An antibody Fv against a DUF1272 domain-containing protein

We began with an antibody Fv whose heavy and light chains both rested on a DUF1272 domain-containing protein, mostly on its loops.

Here is the target: MLQLRPNCECCNRDLPNESLDARICTFECTFCSDCAESKLNNTCPNCRGELVRRPRRPAAALARNPASTERVFNPAGCTPA

And here is the starting design: VH: EVKLEESGGGLVQPGGSMKLSCAASGFDIRRYYMDWVRQSPEKGLEWVAEIFGSKHGGAIHYAESVKGRFTVSRDDSKSSVYLQMNSLRAEDTGIYYCSGANRGYWGQGTLVTVSA VL: QVVLTQSPGIMSASPGEKVTITCSASSSVKMMYWFQQKPGTSPKLWIYSTSNLASGVPARFRGSGSGTSYSLTISRMEAEDAATYYCQQDSSSPVTFGGGTKLEIK

Computed backbone of the complex, before any changes:
């Protein structure tokens, strides 16, 4: 099942299920729209694949399959030193 | 602090073999892809190979000029990436760098000289 | 593969001059990266994703371009900017670098 990660890897901004700003790659690396567009040119820094809008999970499905709590914060991949 | 350290370079005869090591600290190589890039006066900077993070499929790709002769490997427990170089040629001479996180971090380089 | 052609190969600039280095791609790419290298040191990422300055890069640097035409600009040359600059793309496999532009101070 699609992993709904809680935050942007670049800036650590929260991206709950209800957010329209989450962007994901095929490996479910998760970024906010601002970072995806301005820093990453809609390209995942980890797999080099496309970043696309994350679908939101319907409320009933979310109750049975809650969002992930695993926070991944890797700003080095987005803004190298 | 991110740090990459290459080792294993030196003098080798044509047709010989050599293994380079890259030890990484300060970031998680399971999540970032790593590159080998070499530099010579004749060709400048030349990408050699990449290995994607194990959490992202671990795919390995090679430049056409080294395919079949070079092999990249990783040891995540040692936070290290390796470049096994076989059937070495004079044109493989150069400084070999490892780099990571979209080439945002580079090691100091290790010199490989292929000479009779 | 995508061939990156940098121009000029070598140039000199006086302190305070505007400097422009160009990078032409043989086919369209999504974005361009730039590296600075001084003699005896490793390359350093200087500009990423076409226009973003890497950490610690002076604000006098600017990256721009799209498609097949990209540039690195220094608004006012300083002595510390003397170095070789390489463009690089990873939008198409394989990753390729430009031949470099050696920038010298007059």
């Amino acid at each position: 099942m699609l992993q709904l990660r809680p935050n942007c890897e670049c800036c650590n901004r929260d991206l709950p299920n209800e957010s329209l700003d989450a962007r994901i790659c095929t490996f479910e690396c998760t970024f906010c729209s601002d970072c995806a567009e301005s820093k990453l040119n809609n390209t995942c820094p980890n797999c080099r694949g496309e970043l696309v809008r994350r679908p939101r999970r319907p409320a009933a499905a979310l109750a049975r399959n809650p969002a992930s709590t695993e926070r991944v914060f890797n700003p080095a991949g987005c803004t190298p030193a | 602090e991110v740090k990459l350290e290459e080792s294993g370079g030196g003098l080798v005869q044509p047709g010989g073999s050599m293994k380079l090591s890259c030890a990484a600290s300060g970031f998680d190589i399971r999540r970032y892809y790593m590159d080998w890039v070499r530099q010579s006066p004749e060709k400048g900077l030349e990408w050699v190979a990449e290995i994607f993070g194990s959490k992202h499929g671990g795919a390995i790709h090679y430049a056409e000029s080294v395919k079949g002769r070079f092999t990249v490997s990783r040891d995540d427990s040692k936070s290290s990436v390796y470049l096994q170089m076989n059937s070495l040629r004079a044109e493989d001479t150069g400084i070999y760098y490892c780099s990571g996180a979209n080439r945002g971090y580079w090691g100091q380089g290790t010199l490989v000289t292929v000479s009779a | 593969q995508v061939v990156l052609t940098q121009s000029p190969g070598i140039m000199s600039a006086s302190p305070g001059e505007k400097v422009t280095i160009t990078c032409s791609a043989s086919s369209s790419v999504k974005m361009m990266y730039w590296f600075q290298q001084k003699p005896g040191t490793s390359p350093k990422l200087w500009i990423y994703s076409t226009s973003n300055l890497a950490s610690g890069v002076p604000a006098r640097f600017r990256g721009s371009g799209s498609g097949t035409s990209y540039s690195l600009t220094i608004s006012r040359m300083e002595a510390e900017d003397a170095a070789t600059y390489y463009c690089q793309q990873d939008s198409s496999s394989p990753v390729t670098f430009g031949g470099g532009t050696k920038l010298e101070i007059k």

Numbering runs sequentially along each chain. The heavy chain faced target Asn46 and Arg48, the light chain reached the helix at target Ser38 and Lys39, and both held the target's tail. Every structure and binding change here was computed, and none was measured.

Our model suggested that serine in place of heavy Gly57, valine in place of light Tyr48 and threonine in place of light Asn52 greatly hindered recognition. The tyrosine had rested on target Thr79, and the asparagine had hydrogen-bonded to the backbone of target Ser38. The mutant could not be placed reliably.

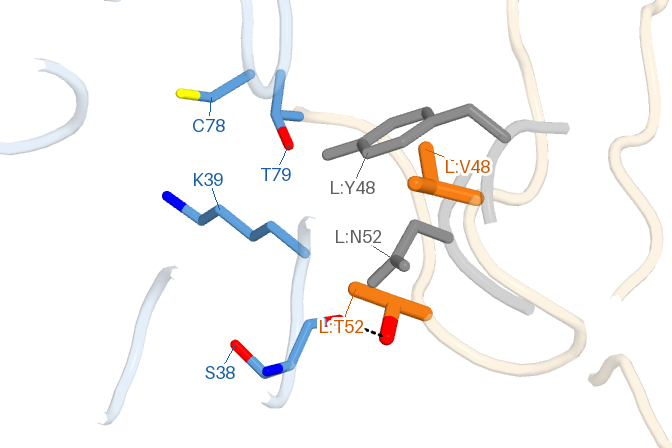
Light Tyr48 to valine and Asn52 to threonine, with old side chains gray, new ones orange, and target Ser38 and Thr79 blue. These views use one predicted model apiece and draw its polar contacts as dashes; the text follows the consensus of the predictions, so the two can differ.

With leucine in place of heavy Arg103 and glutamine in place of heavy Tyr105, recognition was expected to deteriorate. A like charge near target Arg48 disappeared, but so did the tyrosine's hold on target Ala76 and Ala81, which perhaps mattered more.

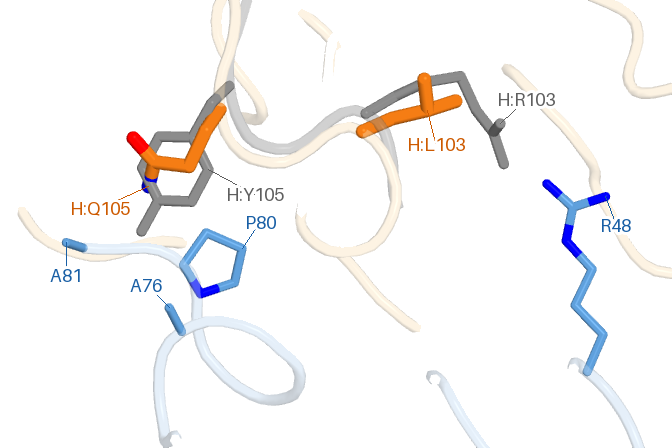
Heavy Arg103 to leucine and Tyr105 to glutamine, with target Arg48, Ala76 and Ala81.

Aspartate in place of heavy Asn102, tryptophan in place of heavy Tyr105 and valine in place of light Ala54 were modelled as very unfavorable to binding. The asparagine had touched target Pro45 and bonded to the backbone of target Gly77. No credible complex emerged to explain the loss.

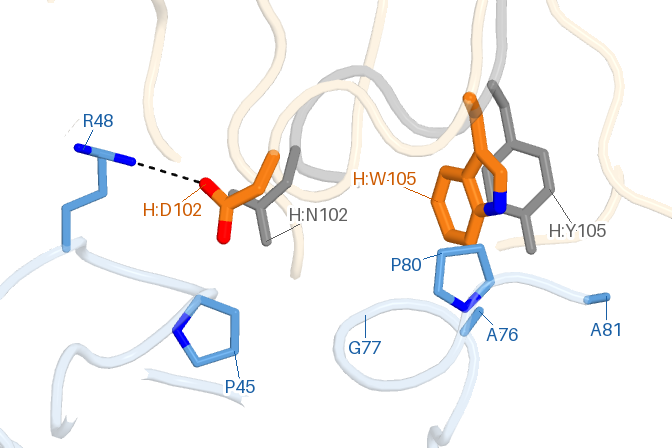
Heavy Asn102 to aspartate and Tyr105 to tryptophan, with target Pro45, Gly77 and Ala81.

The mutant with aspartate, methionine and tyrosine in place of light Ser49, Ala54 and Asp90 was predicted to bind far less strongly. Its pose was uncertain, but removing an acid from beside the positive target Arg48 may have contributed.

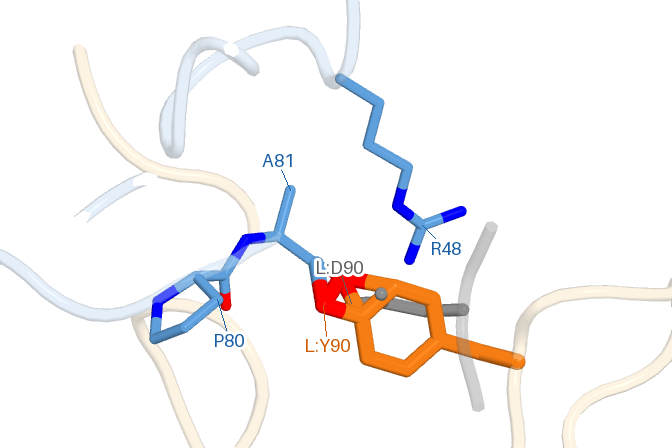
Light Asp90 to tyrosine, with target Arg48.

With proline in place of heavy Tyr33, serine in place of heavy Glu50 and alanine in place of light Ser55, predicted association improved. This became the incumbent, the best design so far and the base for further mutations. It gave up a hydrogen bond and a salt bridge to target Arg48, while the proline settled against target Asn46 and the alanine stayed on target Ala81. Heavy Asn102 now bonded to the backbone of target Pro45, and heavy Tyr105 reached target Pro80, so a better overall fit may have repaid the losses.

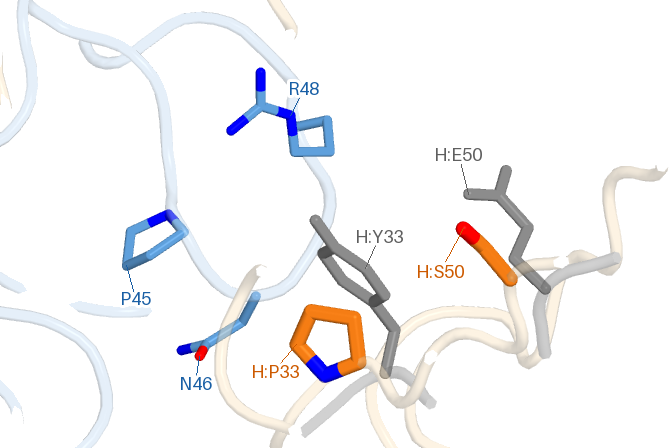
Heavy Tyr33 to proline and Glu50 to serine, with target Asn46 and Arg48.

Our model suggested that glutamine in place of heavy His56 and tyrosine in place of light Asn52 enhanced recognition, and both were kept. The glutamine held target Phe27 and Asn46 but released Cys29. The tyrosine, like the asparagine, bonded to target Ser38, and its added packing on target Lys39 may have helped.

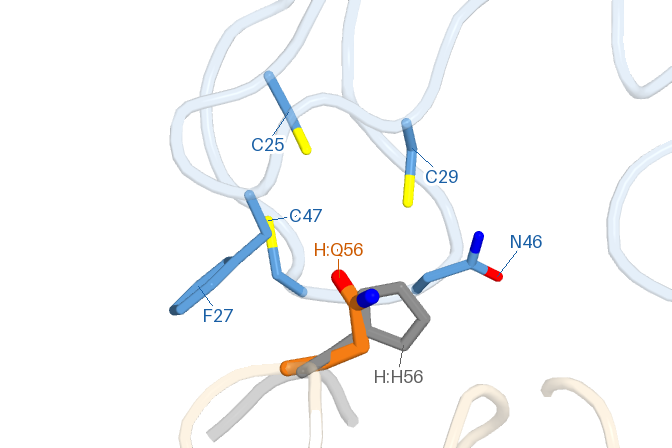
Heavy His56 to glutamine, with target Phe27, Cys29 and Asn46.

Given histidine in place of heavy Gln56, leucine in place of heavy Gly104 and asparagine in place of light Tyr52, recognition was expected to deteriorate sharply. This amounted to the previous incumbent plus the leucine, which reached target Ala76 and Pro80. Heavy Arg31 lost its salt bridge to target Glu70, suggesting that the added bulk shifted the fit.

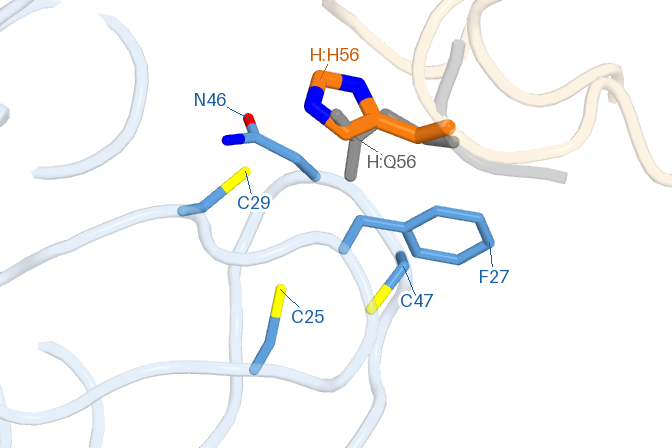
Heavy Gln56 to histidine, with target Phe27, Cys29 and Asn46.

Asparagine in place of heavy Tyr32, threonine in place of heavy Asn102 and proline in place of light Tyr52 were computed to favor binding, giving a new incumbent. The asparagine replaced packing on target Asn74 with a hydrogen bond. The threonine kept the backbone bond to target Pro45 and also leaned on target Arg48. The proline only grazed the helix, but heavy Phe27 met target Ala76, and heavy Gln56 gained target Cys29 and Cys47. The credit cannot be divided.

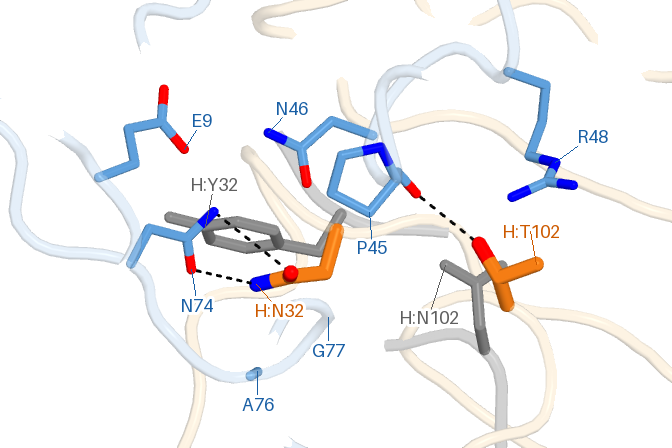
Heavy Tyr32 to asparagine and Asn102 to threonine, with target Pro45, Arg48 and Asn74.

The mutant with asparagine in place of both heavy Thr102 and light Pro52, and tyrosine in place of light Ser49, was predicted to bind much less strongly. The tyrosine traded serine's backbone bond to target Lys39 for packing along target Lys39 to Asn41. Light Lys30 lost its bond to target Asn41, and new polar contacts to target Arg48 apparently did not compensate.

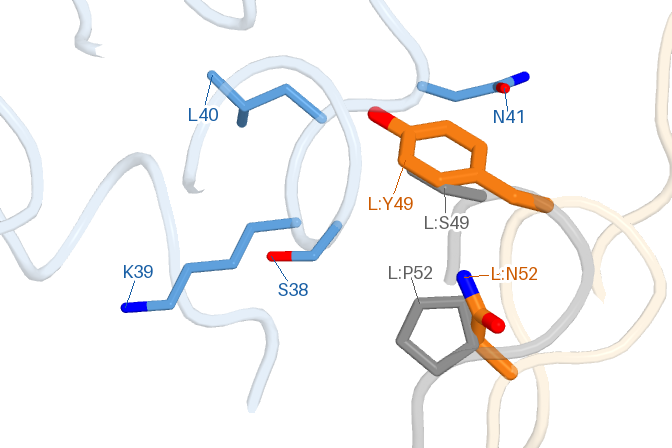
Light Ser49 to tyrosine and Pro52 to asparagine, with target Ser38 through Asn41.

With threonine in place of heavy Pro33 and methionine in place of light Ala54, modelled association deteriorated greatly. The proline had lain against target Asn46, and the alanine had brushed target Pro80. Without a dependable structure, the cause stayed open.

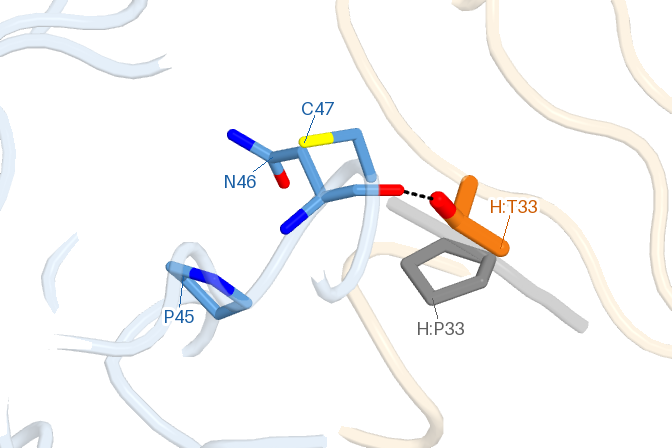
Heavy Pro33 to threonine, with target Pro45, Asn46 and Cys47.

Our model suggested that glutamate in place of heavy Ser50, histidine in place of heavy Gln56 and tyrosine in place of light Ser49 severely hindered recognition. The glutamate regained its salt bridge to target Arg48, but the histidine missed target Cys47, and the tyrosine forfeited the backbone bond to target Lys39.

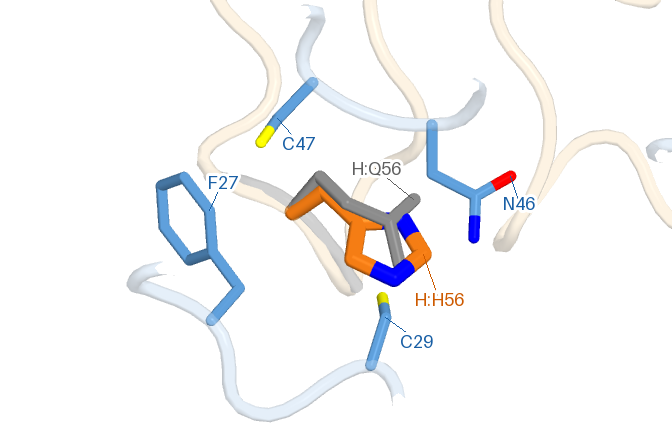
Heavy Gln56 to histidine, with target Phe27, Asn46 and Cys47.

With histidine, tyrosine and serine in place of heavy Arg31, Asn32 and Pro33, recognition was expected to fall steeply. The salt bridge to target Glu70 became a hydrogen bond, and the tyrosine and serine only skimmed target Asn74 and Asn46. The whole loop seemed to loosen.

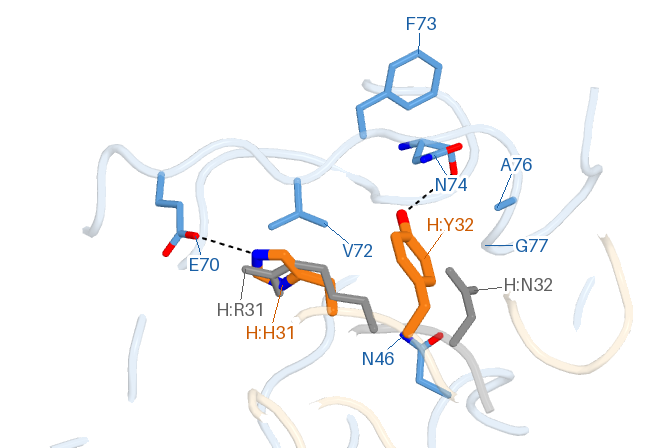
Heavy Arg31 to histidine and Asn32 to tyrosine, with target Glu70, Val72 and Asn74.

Serine in place of heavy Asn32, with phenylalanine and histidine in place of light Tyr48 and Ser49, was modelled as unfavorable to binding. The new serine missed target Asn74, and phenylalanine, lacking a hydroxyl, lost the backbone bond to target Cys78. The histidine preserved the bond to target Lys39.

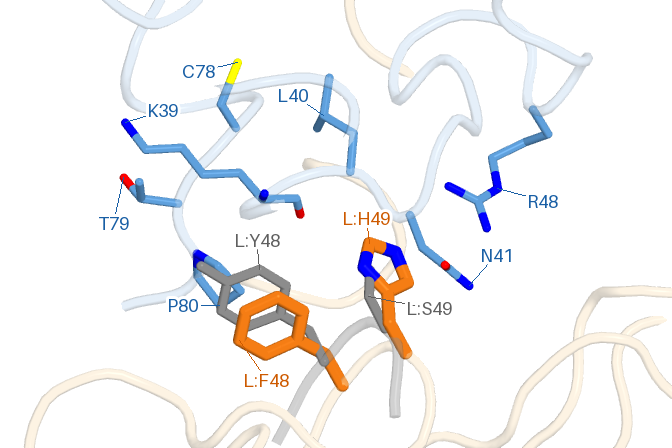
Light Tyr48 to phenylalanine and Ser49 to histidine, with target Lys39, Cys78 and Pro80.

The mutant with glycine in place of both heavy Phe27 and light Ala55, and aspartate in place of light Tyr33, was predicted to bind far more weakly. No trustworthy pose emerged, but the replaced residues had packed against target Ala76 and Ala81 and bonded to target Arg48.

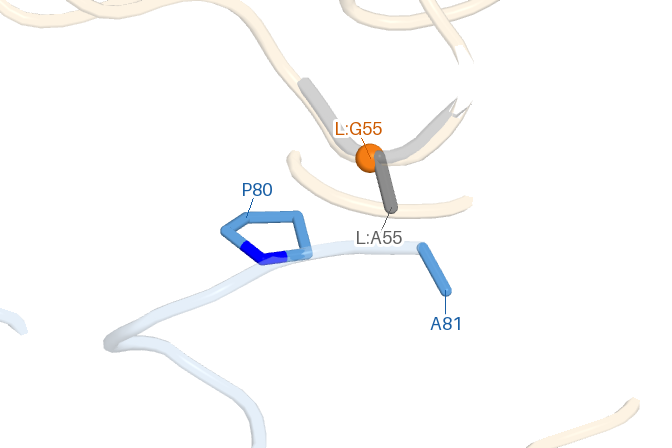
Light Ala55 to glycine, laid onto the incumbent's pose, with target Pro80 and Ala81.

With tryptophan in place of heavy Phe52, leucine in place of heavy Tyr105 and lysine in place of light Tyr33, computed association dropped sharply. The original rings had met target Cys47, Arg48 and the tail. The lysine may have repelled that arginine, although the pose was unresolved.

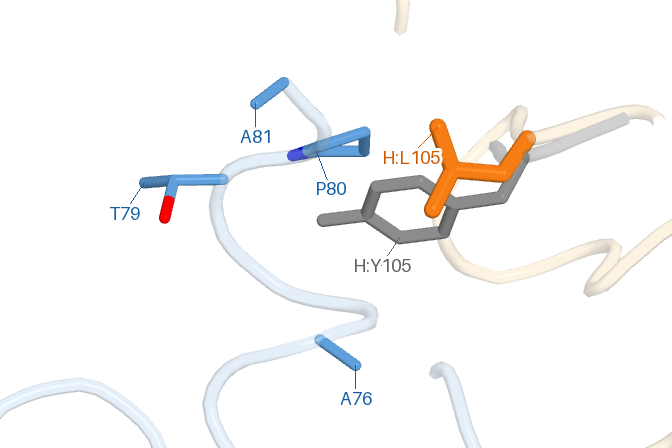
Heavy Tyr105 to leucine, laid onto the incumbent's pose, with target Ala76, Pro80 and Ala81.

Our model suggested that glutamate in place of heavy Ser50 and tyrosine in place of light Ser49 strongly hindered recognition. The salt bridge to target Arg48 returned, but heavy Thr102 left that residue, the bond to target Lys39 vanished, and heavy Phe27 and Ala101 came off target Ala76.

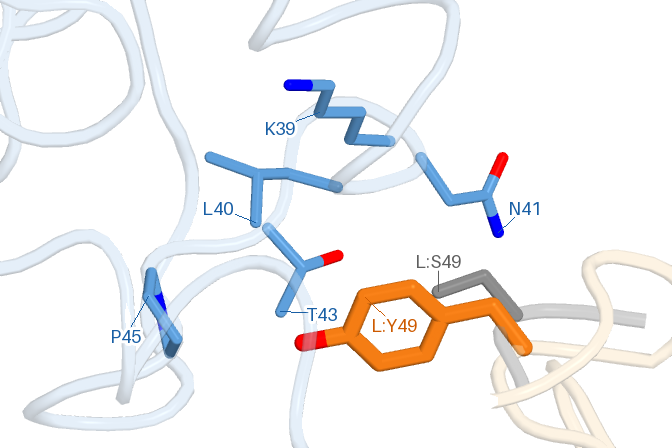
Light Ser49 to tyrosine, with target Lys39, Leu40 and Asn41.

Given tyrosine in place of heavy Pro33 and asparagine in place of light Pro52, recognition was expected to worsen greatly. Both recovered their original hydrogen bonds, to target Arg48 and Ser38. Yet heavy Phe52 left target Arg48, perhaps displaced by the tyrosine, and light Tyr48 lost its bond to target Cys78.

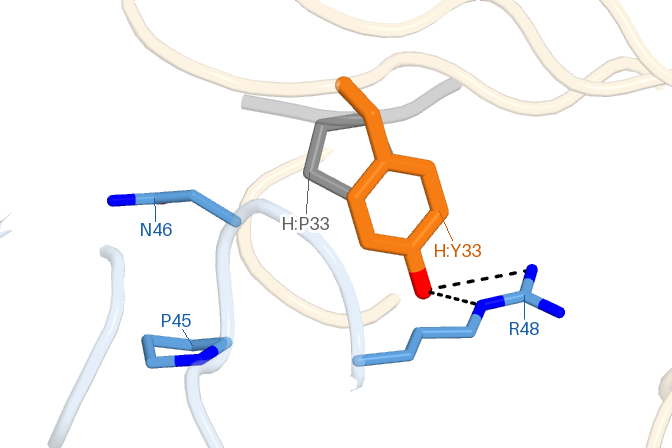
Heavy Pro33 to tyrosine, with target Pro45, Asn46 and Arg48.

Histidine in place of heavy Gln56 and tyrosine in place of light Ser49 were computed to be very unfavorable to binding. The histidine missed target Cys47, and hydrogen bonds to target Lys39 and Asn41 disappeared. Every mutant carrying this tyrosine fared much worse, which suggested a poor fit beside the helix, though it was never tried alone.

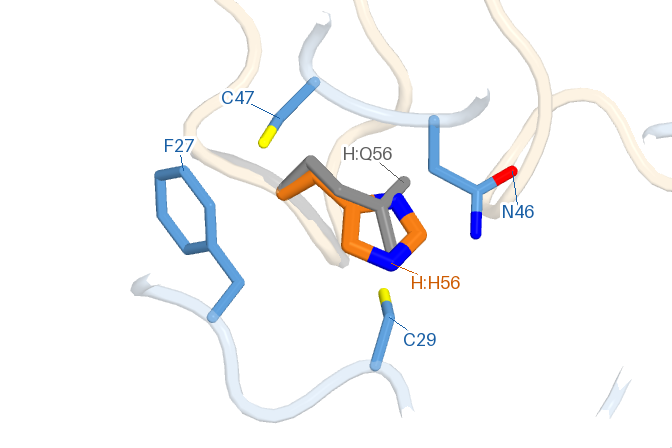
Heavy Gln56 to histidine, with target Cys29, Asn46 and Cys47.

The best design therefore carried heavy Asn32, Pro33, Ser50, Gln56 and Thr102, with light Pro52 and Ala55. It was predicted to bind far better than the start, with moderate confidence in its interface.

Here is its sequence: VH: EVKLEESGGGLVQPGGSMKLSCAASGFDIRRNPMDWVRQSPEKGLEWVASIFGSKQGGAIHYAESVKGRFTVSRDDSKSSVYLQMNSLRAEDTGIYYCSGATRGYWGQGTLVTVSA VL: QVVLTQSPGIMSASPGEKVTITCSASSSVKMMYWFQQKPGTSPKLWIYSTSPLAAGVPARFRGSGSGTSYSLTISRMEAEDAATYYCQQDSSSPVTFGGGTKLEIK

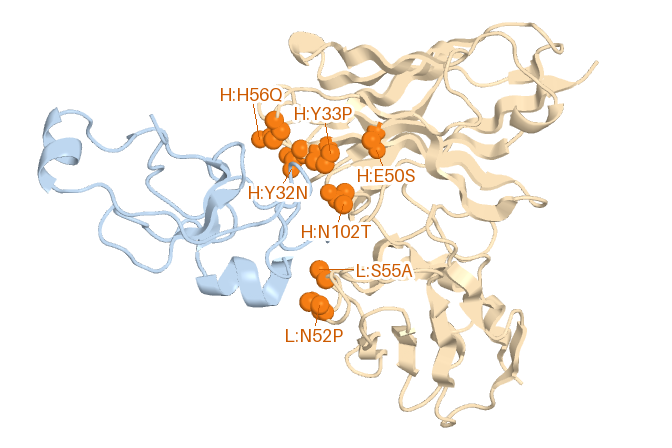
The final complex, with the target pale blue, the binder pale orange and the changed side chains as orange spheres.

So what does this target want? Around target Pro45 to Arg48, the predictions favored compact residues, heavy Pro33 and Thr102, supported by the amide of heavy Gln56, the rings of heavy Phe52 and light Tyr33, and the acid of light Asp90. Target Glu70 and Asn74 suited the positive heavy Arg31 and the polar heavy Asn32. Along the tail, the predictions favored aromatics: heavy Phe27 for packing, and heavy Tyr105 and light Tyr48 for both packing and backbone hydrogen bonds. At the helix, they favored the small hydroxyl side chain of light Ser49.

Although mutations always came in groups, the predictions argued against stripping those rings, adding bulk at light Ser49, light Ala54 or heavy Gly104, or gaining a bond to target Arg48 at the expense of the surrounding fit.